The site on the tail assembly protein posed a problem of mixed chemistry: a largely helical surface on which leucine, methionine and aromatic side chains lay close to both acids and bases. A binder had to cover the nonpolar groups while leaving the charges paired or open to water. Variants of an antibody Fv were ranked against this site, each compared with the best design up to that point, here called the working design. All structures and outcomes were computed predictions, and none was measured experimentally.

Target sequence: MIVTAQHLHTVPTWTTRQGYCHRQAREFFKRHGLDWMAFLRDGIEADVLVATGDALALKLVEHARQEIADGR

Starting Fv: VH: EVQLVESGGGLVQPGGSLRLSCAASGFTFSNSSMNWVRQAPGKGLEWVGQILGRYFRYTTHYAESVKGRFTISRDDSKNSLYLQMNSLKTEDTAVYYCARPYEDPADEDYWGQGTTVTVSS VL: DIVMTQTPLSLSVTPGQPASISCKSSQSLGVGYASFFFNWVLQKPGQSPQRLIYEISNRASGVPDRFSGSGSGTDFTLKISRVEAEDVGVYYCMQGLRGTTFGQGTKLEIK

Predicted structure:
């Protein structure tokens, strides 16, 4: 399953705003050695994000799974 | 210190084949996208293609001018990038660079010193 | 394919004077995520290319602050506030959104 930049932009947060902070997401990618620009172009396999163990990454994966199940 | 060193250039006749290598050090090579860029004598820079890192399934992309003739590969255990060039043409004559663009914005792009390929009768 | 068009192709500048290079892309290089697939690269005489500016306006490590980048959409500009002798070389704009495409290059010389 591919997690995309659109999923990152639309993931629900504790506020009424959708999406994760782009700067913080970019720092997360750097911290885990994940190519940010490649992610923006092609998305990333959900298993790679799950393997980080990061709670926000796991929430993003669940959001992406739900979007795909809904046909989006 | 990051280093990229290209090798394997030389003189080859049209229709021939050549394999270029790029030895990498000073960074986590397996996570990095890698590119080949060439420069014909007296001309500008031309992208040849790329190969993505391990987390992006080592996906490759090629310029239309080389698609079907050139193959990019890598060996992460040897920190090495390769360019297999088949069915070479005179217009493939250039200095070939390996390069590390598109990592984190804070990281520098790194370009090797280049290796020269001459395709001539 | 995304075409990158540079102007001028050659520029001769008196030391200490400003310089400006324009680049136009055939398609927008932003993807709506505050990230931009537009860079400037410098190739000094006899050297390999080096990244100068990334994502429109960010200077690469070691690049002097007299270099600045700006632009949006399809129109981008590189400015050098005071040209120095070490700035000679060929400047390329490039896109990284669909493969990679370089502009034709702008040769900067000292008058």
């Amino acid at each position: 399953m591919i997690v995309t930049a659109q999923h990152l932009h639309t993931v629900p947060t504790w506020t009424t705003r959708q999406g994760y902070c782009h700067r913080q997401a970019r720092e997360f990618f750097k911290r885990h050695g994940l190519d940010w620009m490649a992610f923006l172009r092609d998305g990333i396999e959900a298993d790679v994000l799950v393997a980080t163990g990061d709670a926000l990454a796991l929430k993003l994966v669940e959001h992406a799974r739900q979007e795909i199940a809904d046909g989006r | 210190e990051v280093q990229l060193v290209e090798s394997g250039g030389g003189l080859v006749q049209p229709g021939g084949s050549l394999r270029l290598s790029c030895a990498a050090s000073g960074f986590t090579f397996s996570n990095s996208s890698m590119n080949w860029v060439r420069q014909a004598p007296g001309k500008g820079l031309e992208w040849v293609g790329q190969i993505l890192g391990r987390y992006f399934r080592y996906t490759t992309h090629y310029a239309e001018s080389v698609k079907g003739r050139f193959t990019i590969s890598r060996d992460d255990s040897k920190n090495s990038l390769y360019l297999q060039m088949n069915s070479l043409k005179t217009e493939d004559t250039a200095v070939y660079y390996c390069a590390r663009p598109y990592e984190d914005p804070a990281d520098e792009d790194y370009w090797g010193q280049g290796t020269t390929v001459t395709v001539s009768s | 394919d995304i075409v990158m068009t540079q102007t001028p192709l050659s520029l001769s500048v008196t030391p200490g004077q400003p310089a400006s290079i324009s680049c136009k892309s055939s398609q927008s290089l932003g993807v709506g995520y505050a990230s931009f697939f537009f860079n400037w690269v410098l190739q000094k005489p006899g050297q390999s290319p080096q990244r100068l500016i990334y994502e429109i306006s960010n200077r690469a490590s070691g690049v002097p602050d007299r270099f600045s980048g700006s632009g949006s959409g399809t129109d981008f500009t590189l400015k050098i506030s005071r040209v120095e002798a070490e700035d000679v070389g060929v400047y390329y704009c490039m896109q990284g959104l669909r493969g990679t495409t370089f502009g034709q290059g702008t040769k900067l010389e000292i008058k």

Binder residues carry the prefix VH or VL, and target residues have none. Numbering is sequential along each chain and follows no antibody scheme.

In the starting model, CDR-H2 covered the nonpolar target residues L34, A38, F39, I44 and V48, while VH S33 hydrogen-bonded to D35. CDR-H3 lay against R26, K30 and M37. CDR-L1 met M37, L40 and R41 and extended toward the target's N-terminal region.

Carrying VL S35V in CDR-L1, the binder was predicted to attach less firmly than the starting design. The serine had no persistent target contact, and the mutant could not be placed reliably, so contacts did not explain the loss. A branched side chain may have disturbed the loop's shape. Serine was kept.

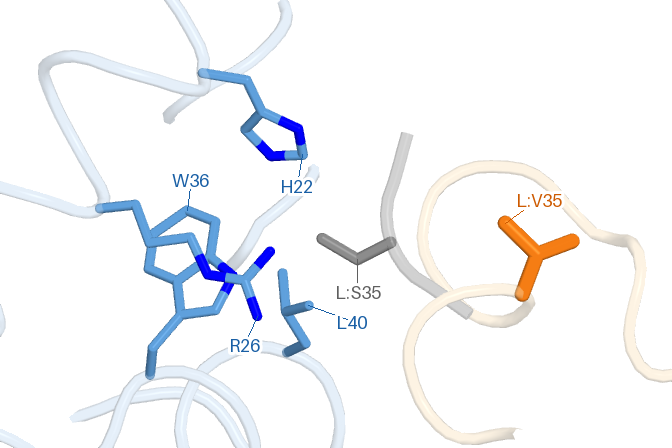
VL S35V laid onto the earlier pose near H22, R26, W36 and L40, with the old side chain gray, the new one orange and target residues blue, as in all close-ups. Dashes in these pictures mark polar contacts in a single prediction; the text goes by what most predictions agree on, which may be fewer bonds.

The VH E103D mutant, altered in CDR-H3, outperformed the working design in predicted binding. Glutamate had made no lasting contact, whereas aspartate hydrogen-bonded to the backbone of W36 and M37 and, through its own backbone, to R26. Shortening the side chain by one methylene apparently positioned the carboxylate well enough to offset the nearby negative charge of D35. The substitution was carried forward.

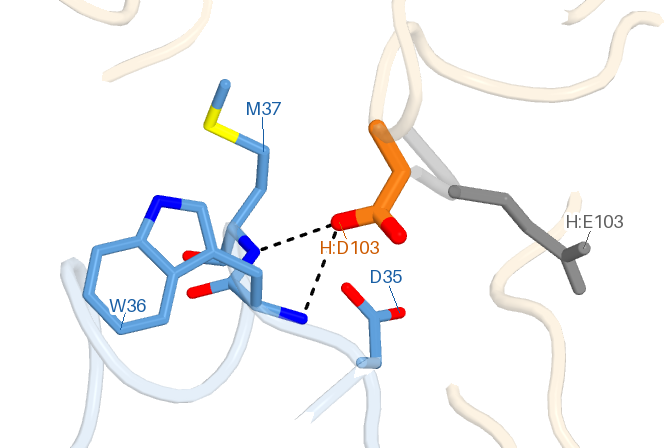
VH E103D with target residues D35, W36 and M37.

With VH Y55N in CDR-H2, predicted affinity was greatly diminished. The tyrosine had rested against L34 and V48, and no dependable binding mode emerged with asparagine. A small polar amide was probably a poor replacement for a broad ring against these aliphatic side chains. The working design was unchanged.

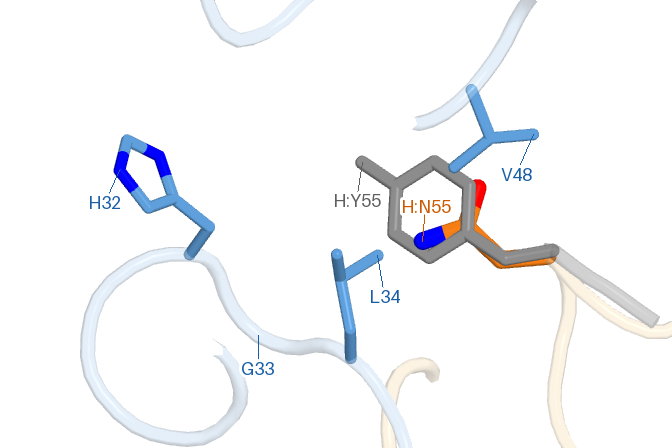
VH Y55N beside target residues H32, G33, L34 and V48.

Set against the working design, VH S33N in CDR-H1 was predicted to be far worse. Serine had hydrogen-bonded to D35 through both its hydroxyl and its backbone, while the mutant's position on the target was uncertain. Asparagine can also donate hydrogen bonds, which suggested that the small size and short reach of serine mattered here. Serine stayed.

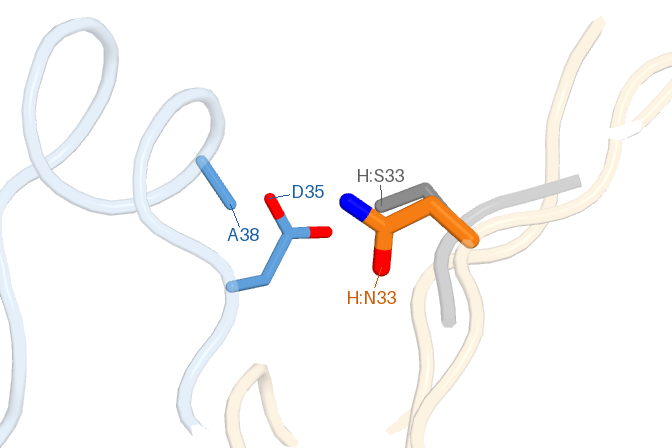
VH S33N laid onto the earlier pose, with target residues D35 and A38.

Computationally, the VH Y55M mutant bound much less favorably than the working design and was set aside. The model gave no reliable arrangement to replace the tyrosine's contacts with L34 and V48. Because methionine is nonpolar but flexible, hydrophobicity alone appeared insufficient at this position.

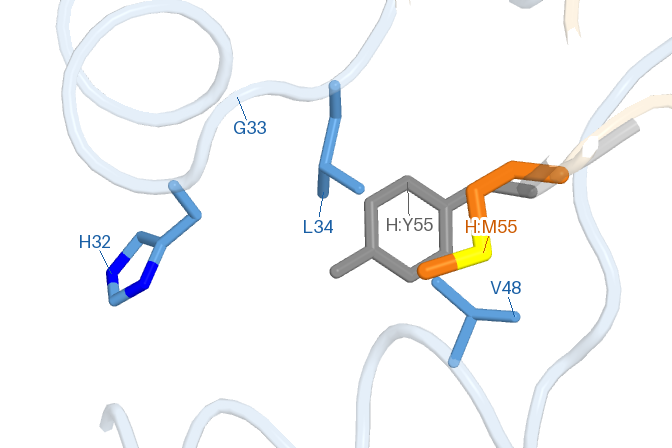
VH Y55M beside target residues H32, G33, L34 and V48.

Carrying VH F56Y in CDR-H2, the binder was expected to attach far less firmly. The phenylalanine had nestled among D35, A38, F39 and I44, and the tyrosine mutant had no well-defined placement. The added hydroxyl may have lacked room or a polar partner in this mostly nonpolar hollow. Phenylalanine was retained.

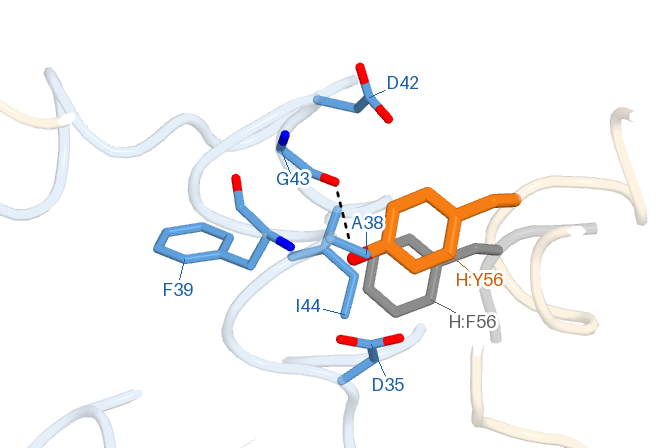
VH F56Y among target residues D35, A38, F39, D42, G43 and I44.

The VL F36T mutant, altered in CDR-L1, surpassed the working design in modelled binding. Threonine touched M37 and L40, as phenylalanine had, and the differences appeared in CDR-H3. VH D104 gained a salt bridge with R26, and VH D103 formed backbone-to-backbone hydrogen bonds with W36 and M37. VH D103 also escaped the close charge of D35, although it lost its bond to R26 and its side-chain bond to W36. The smaller residue may have let the neighboring loop settle more favorably. VL F36T joined VH E103D in the working design.

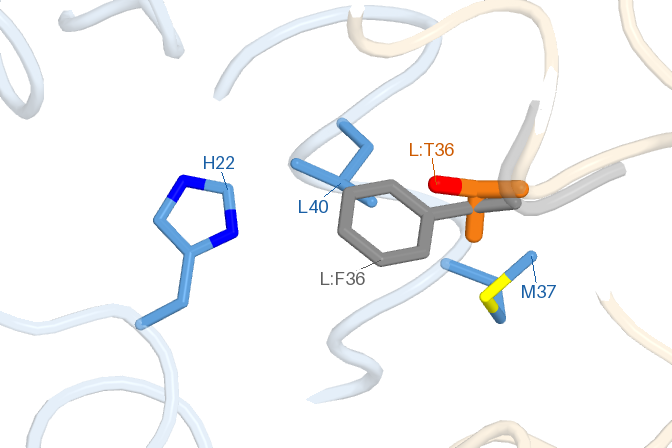
VL F36T with target residues H22, M37 and L40.

With VH D103I, computed affinity declined. Isoleucine preserved the contact with D35 and the backbone bond to W36, but the backbone bond to M37 disappeared. A contact between VL Y33 and H9 and a salt bridge between VL E55 and R26 formed without making up the difference. Since glutamate had also ranked below aspartate, the position seemed to suit a short polar side chain, and aspartate remained.

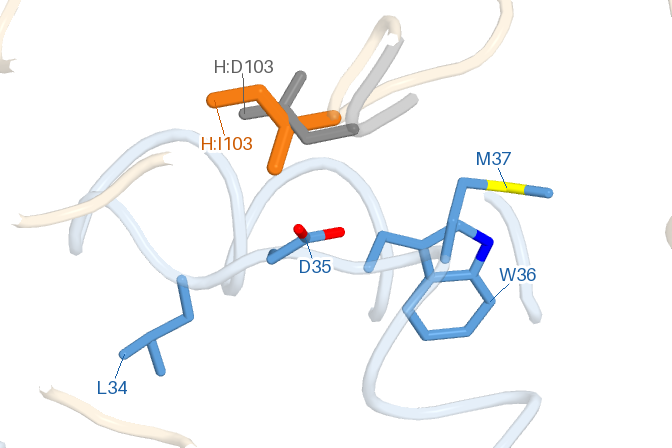
VH D103I with target residues L34, D35, W36 and M37.

Relative to the working design, VH Y55H was predicted to be much worse and was not adopted. Histidine still lay against L34 and V48, although the salt bridge between VH D104 and R26 was lost. The local contacts did not account for so large a drop. Together with the asparagine and methionine mutants, this result suggested a need for a large aromatic surface, possibly with its hydroxyl.

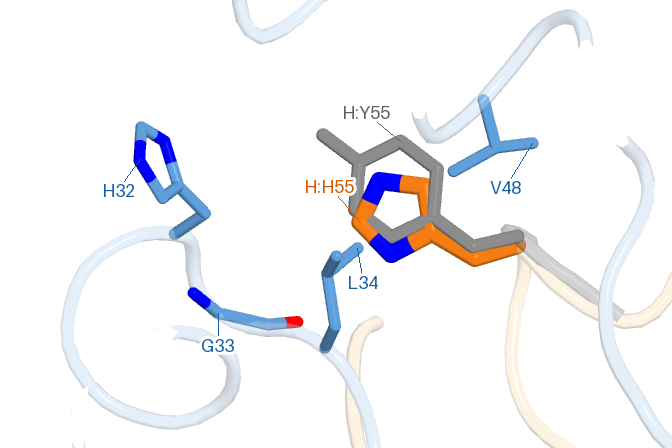
VH Y55H beside target residues H32, G33, L34 and V48.

In the calculations, the VH P105D mutant bound very unfavorably compared with the working design. This CDR-H3 proline had leaned against R26 and M37, and the aspartate mutant yielded no trustworthy complex. An acid might have paired with R26, but the loss of the ring's nonpolar surface and backbone restraint probably mattered more. Proline was kept.

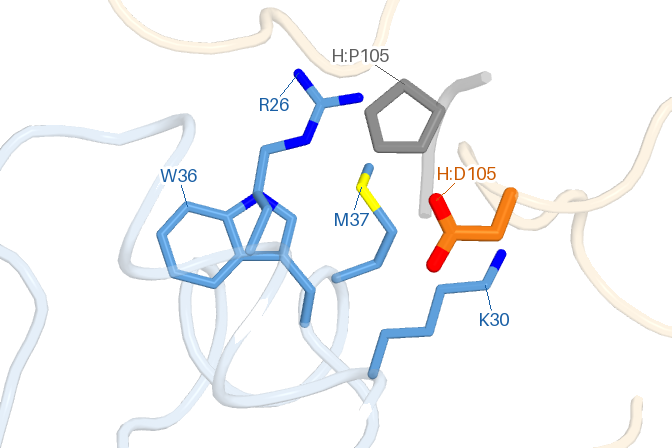
VH P105D laid onto the earlier pose, with target residues R26, K30, W36 and M37.

Carrying VH R57S in CDR-H2, the binder was predicted to attach with about equal firmness. Arginine had lain alongside E45 and formed a salt bridge with it, whereas serine made no consistent contact. Elsewhere, VL Y33 gained a contact with H9. The ion pair apparently contributed little net benefit, as is common when water competes for both charges. The working design retained arginine.

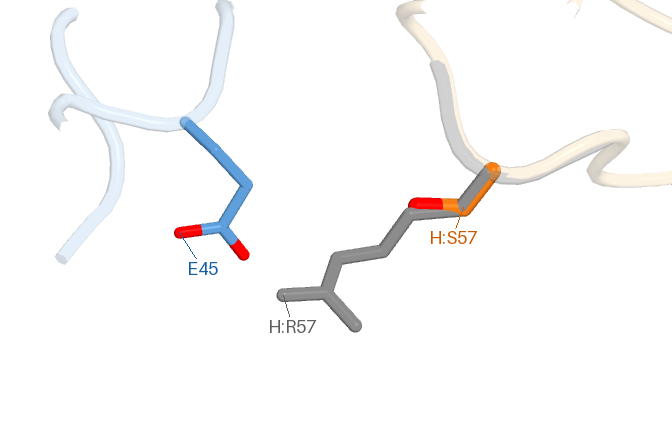
VH R57S with target residue E45.

The VL F37V mutant fell far short of the working design in predicted binding. This CDR-L1 phenylalanine had spanned M37, L40 and R41, and with valine the binding mode was unresolved. Valine was presumably too short to cover that stretch of helix, so the benefit of a smaller residue at VL position 36 did not extend to its neighbor. The substitution was dropped.

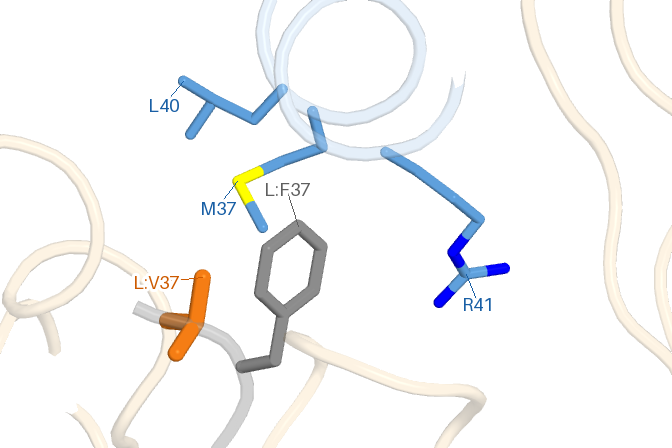
VL F37V with target residues M37, L40 and R41.

With VL Y33F, also in CDR-L1, predicted affinity fell sharply, and the mutant could not be positioned with confidence. In the working design the tyrosine's steady contact was with L40, which did not explain a need for the hydroxyl. Its hydrogen bonds to Q6 in the starting model hinted at a polar role, but they had not persisted. Tyrosine stayed.

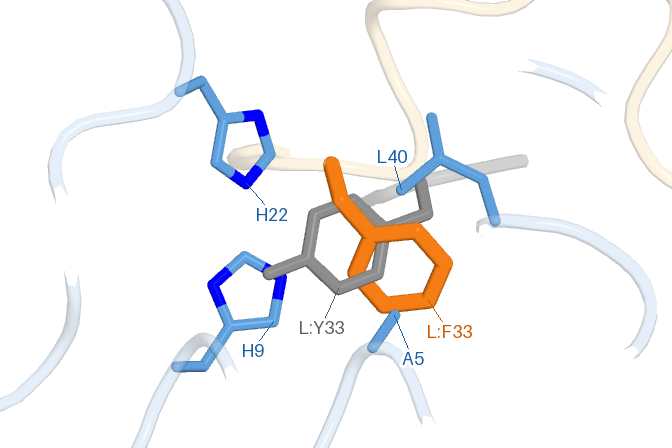
VL Y33F with target residues A5, H9, H22 and L40.

Compared with the working design, VH L52Y in CDR-H2 was predicted to be far better. Leucine had only grazed R41 and D42. Tyrosine lay against A38 and D42 and hydrogen-bonded to D42. Its ring probably filled space over the small alanine while delivering a hydroxyl to the acid, matching both sides of the site's chemistry. The substitution was carried forward with VH E103D and VL F36T.

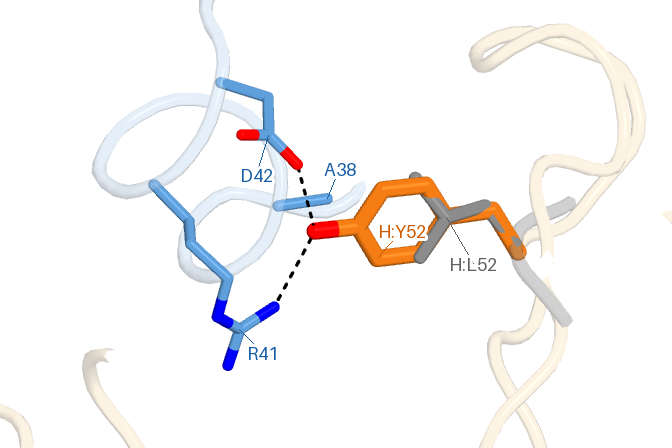
VH L52Y with target residues A38, R41 and D42.

As modelled, the VH F56I mutant bound far less favorably than the new working design and was rejected. No convincing placement replaced the ring's fit against D35, A38, F39 and I44. Branched isoleucine and hydroxyl-bearing tyrosine had both fared poorly, suggesting that this hollow suited a flat, unsubstituted ring.

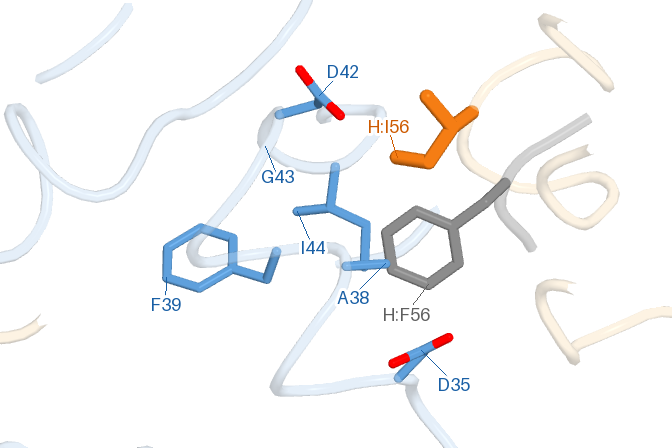
VH F56I among target residues D35, A38, F39, D42, G43 and I44.

Carrying VH D107W in CDR-H3, the binder was expected to hold the target about as firmly as before. The salt bridge to K30 was lost, and tryptophan found no stable partner. VH D103 also lost its contact with D35 and its backbone bonds to W36 and M37, while VL Y33 reached H22 and VL E55 paired with R26. These changes may have offset one another, which cautioned against treating the VH D103 bonds as indispensable. Aspartate was retained.

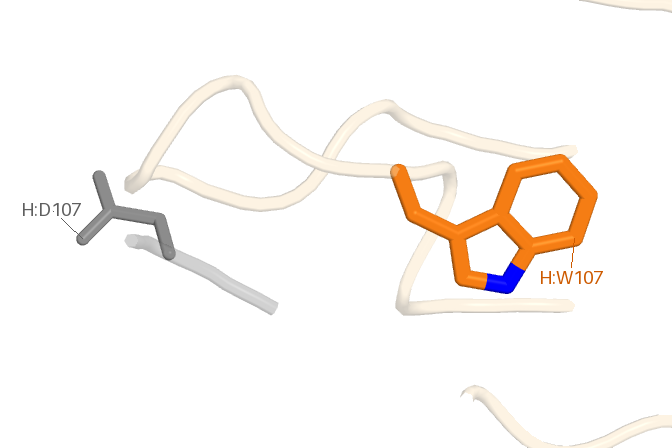
VH D107W with the earlier binder laid onto the new pose and no target residue near enough to be drawn.

The best design overall combined VH L52Y, VH E103D and VL F36T. It was predicted to bind far better than the starting Fv, and its interface was modelled with confidence.

Final Fv: VH: EVQLVESGGGLVQPGGSLRLSCAASGFTFSNSSMNWVRQAPGKGLEWVGQIYGRYFRYTTHYAESVKGRFTISRDDSKNSLYLQMNSLKTEDTAVYYCARPYDDPADEDYWGQGTTVTVSS VL: DIVMTQTPLSLSVTPGQPASISCKSSQSLGVGYASTFFNWVLQKPGQSPQRLIYEISNRASGVPDRFSGSGSGTDFTLKISRVEAEDVGVYYCMQGLRGTTFGQGTKLEIK

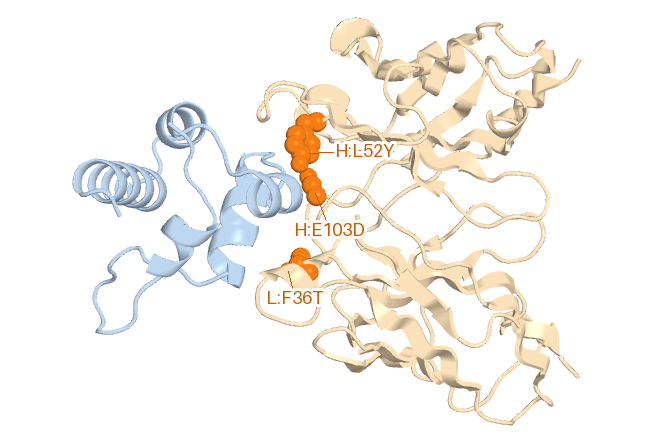
The whole final complex, with the target pale blue, the binder pale orange and the side chains that differ from the start as orange spheres.

Overall, the predictions favored closely fitted aromatic side chains over the target's nonpolar surface: tyrosine at VH 55 against L34 and V48, phenylalanine at VH 56 against A38, F39 and I44, and phenylalanine at VL 37 across M37, L40 and R41. Tyrosine was also preferred at VH 52, where it covered A38 and bonded to D42, and at VL 33, where the hydroxyl's role remained unclear. Around these rings, the models favored compact residues: serine at VH 33 facing D35, aspartate at VH 103 beside the backbone of W36 and M37, proline at VH 105, threonine at VL 36 and serine at VL 35.

The predictions argued against shrinking the rings at VH 55, VH 56 or VL 37, adding a hydroxyl at VH 56, removing one at VL 33, enlarging VH S33 or exchanging VH P105 for an acid. The salt bridges from VH R57 to E45 and from VH D107 to K30 could each be given up with little predicted change. Shape and well-placed hydrogen bonds therefore appeared to count for more at this site than pairing every charge.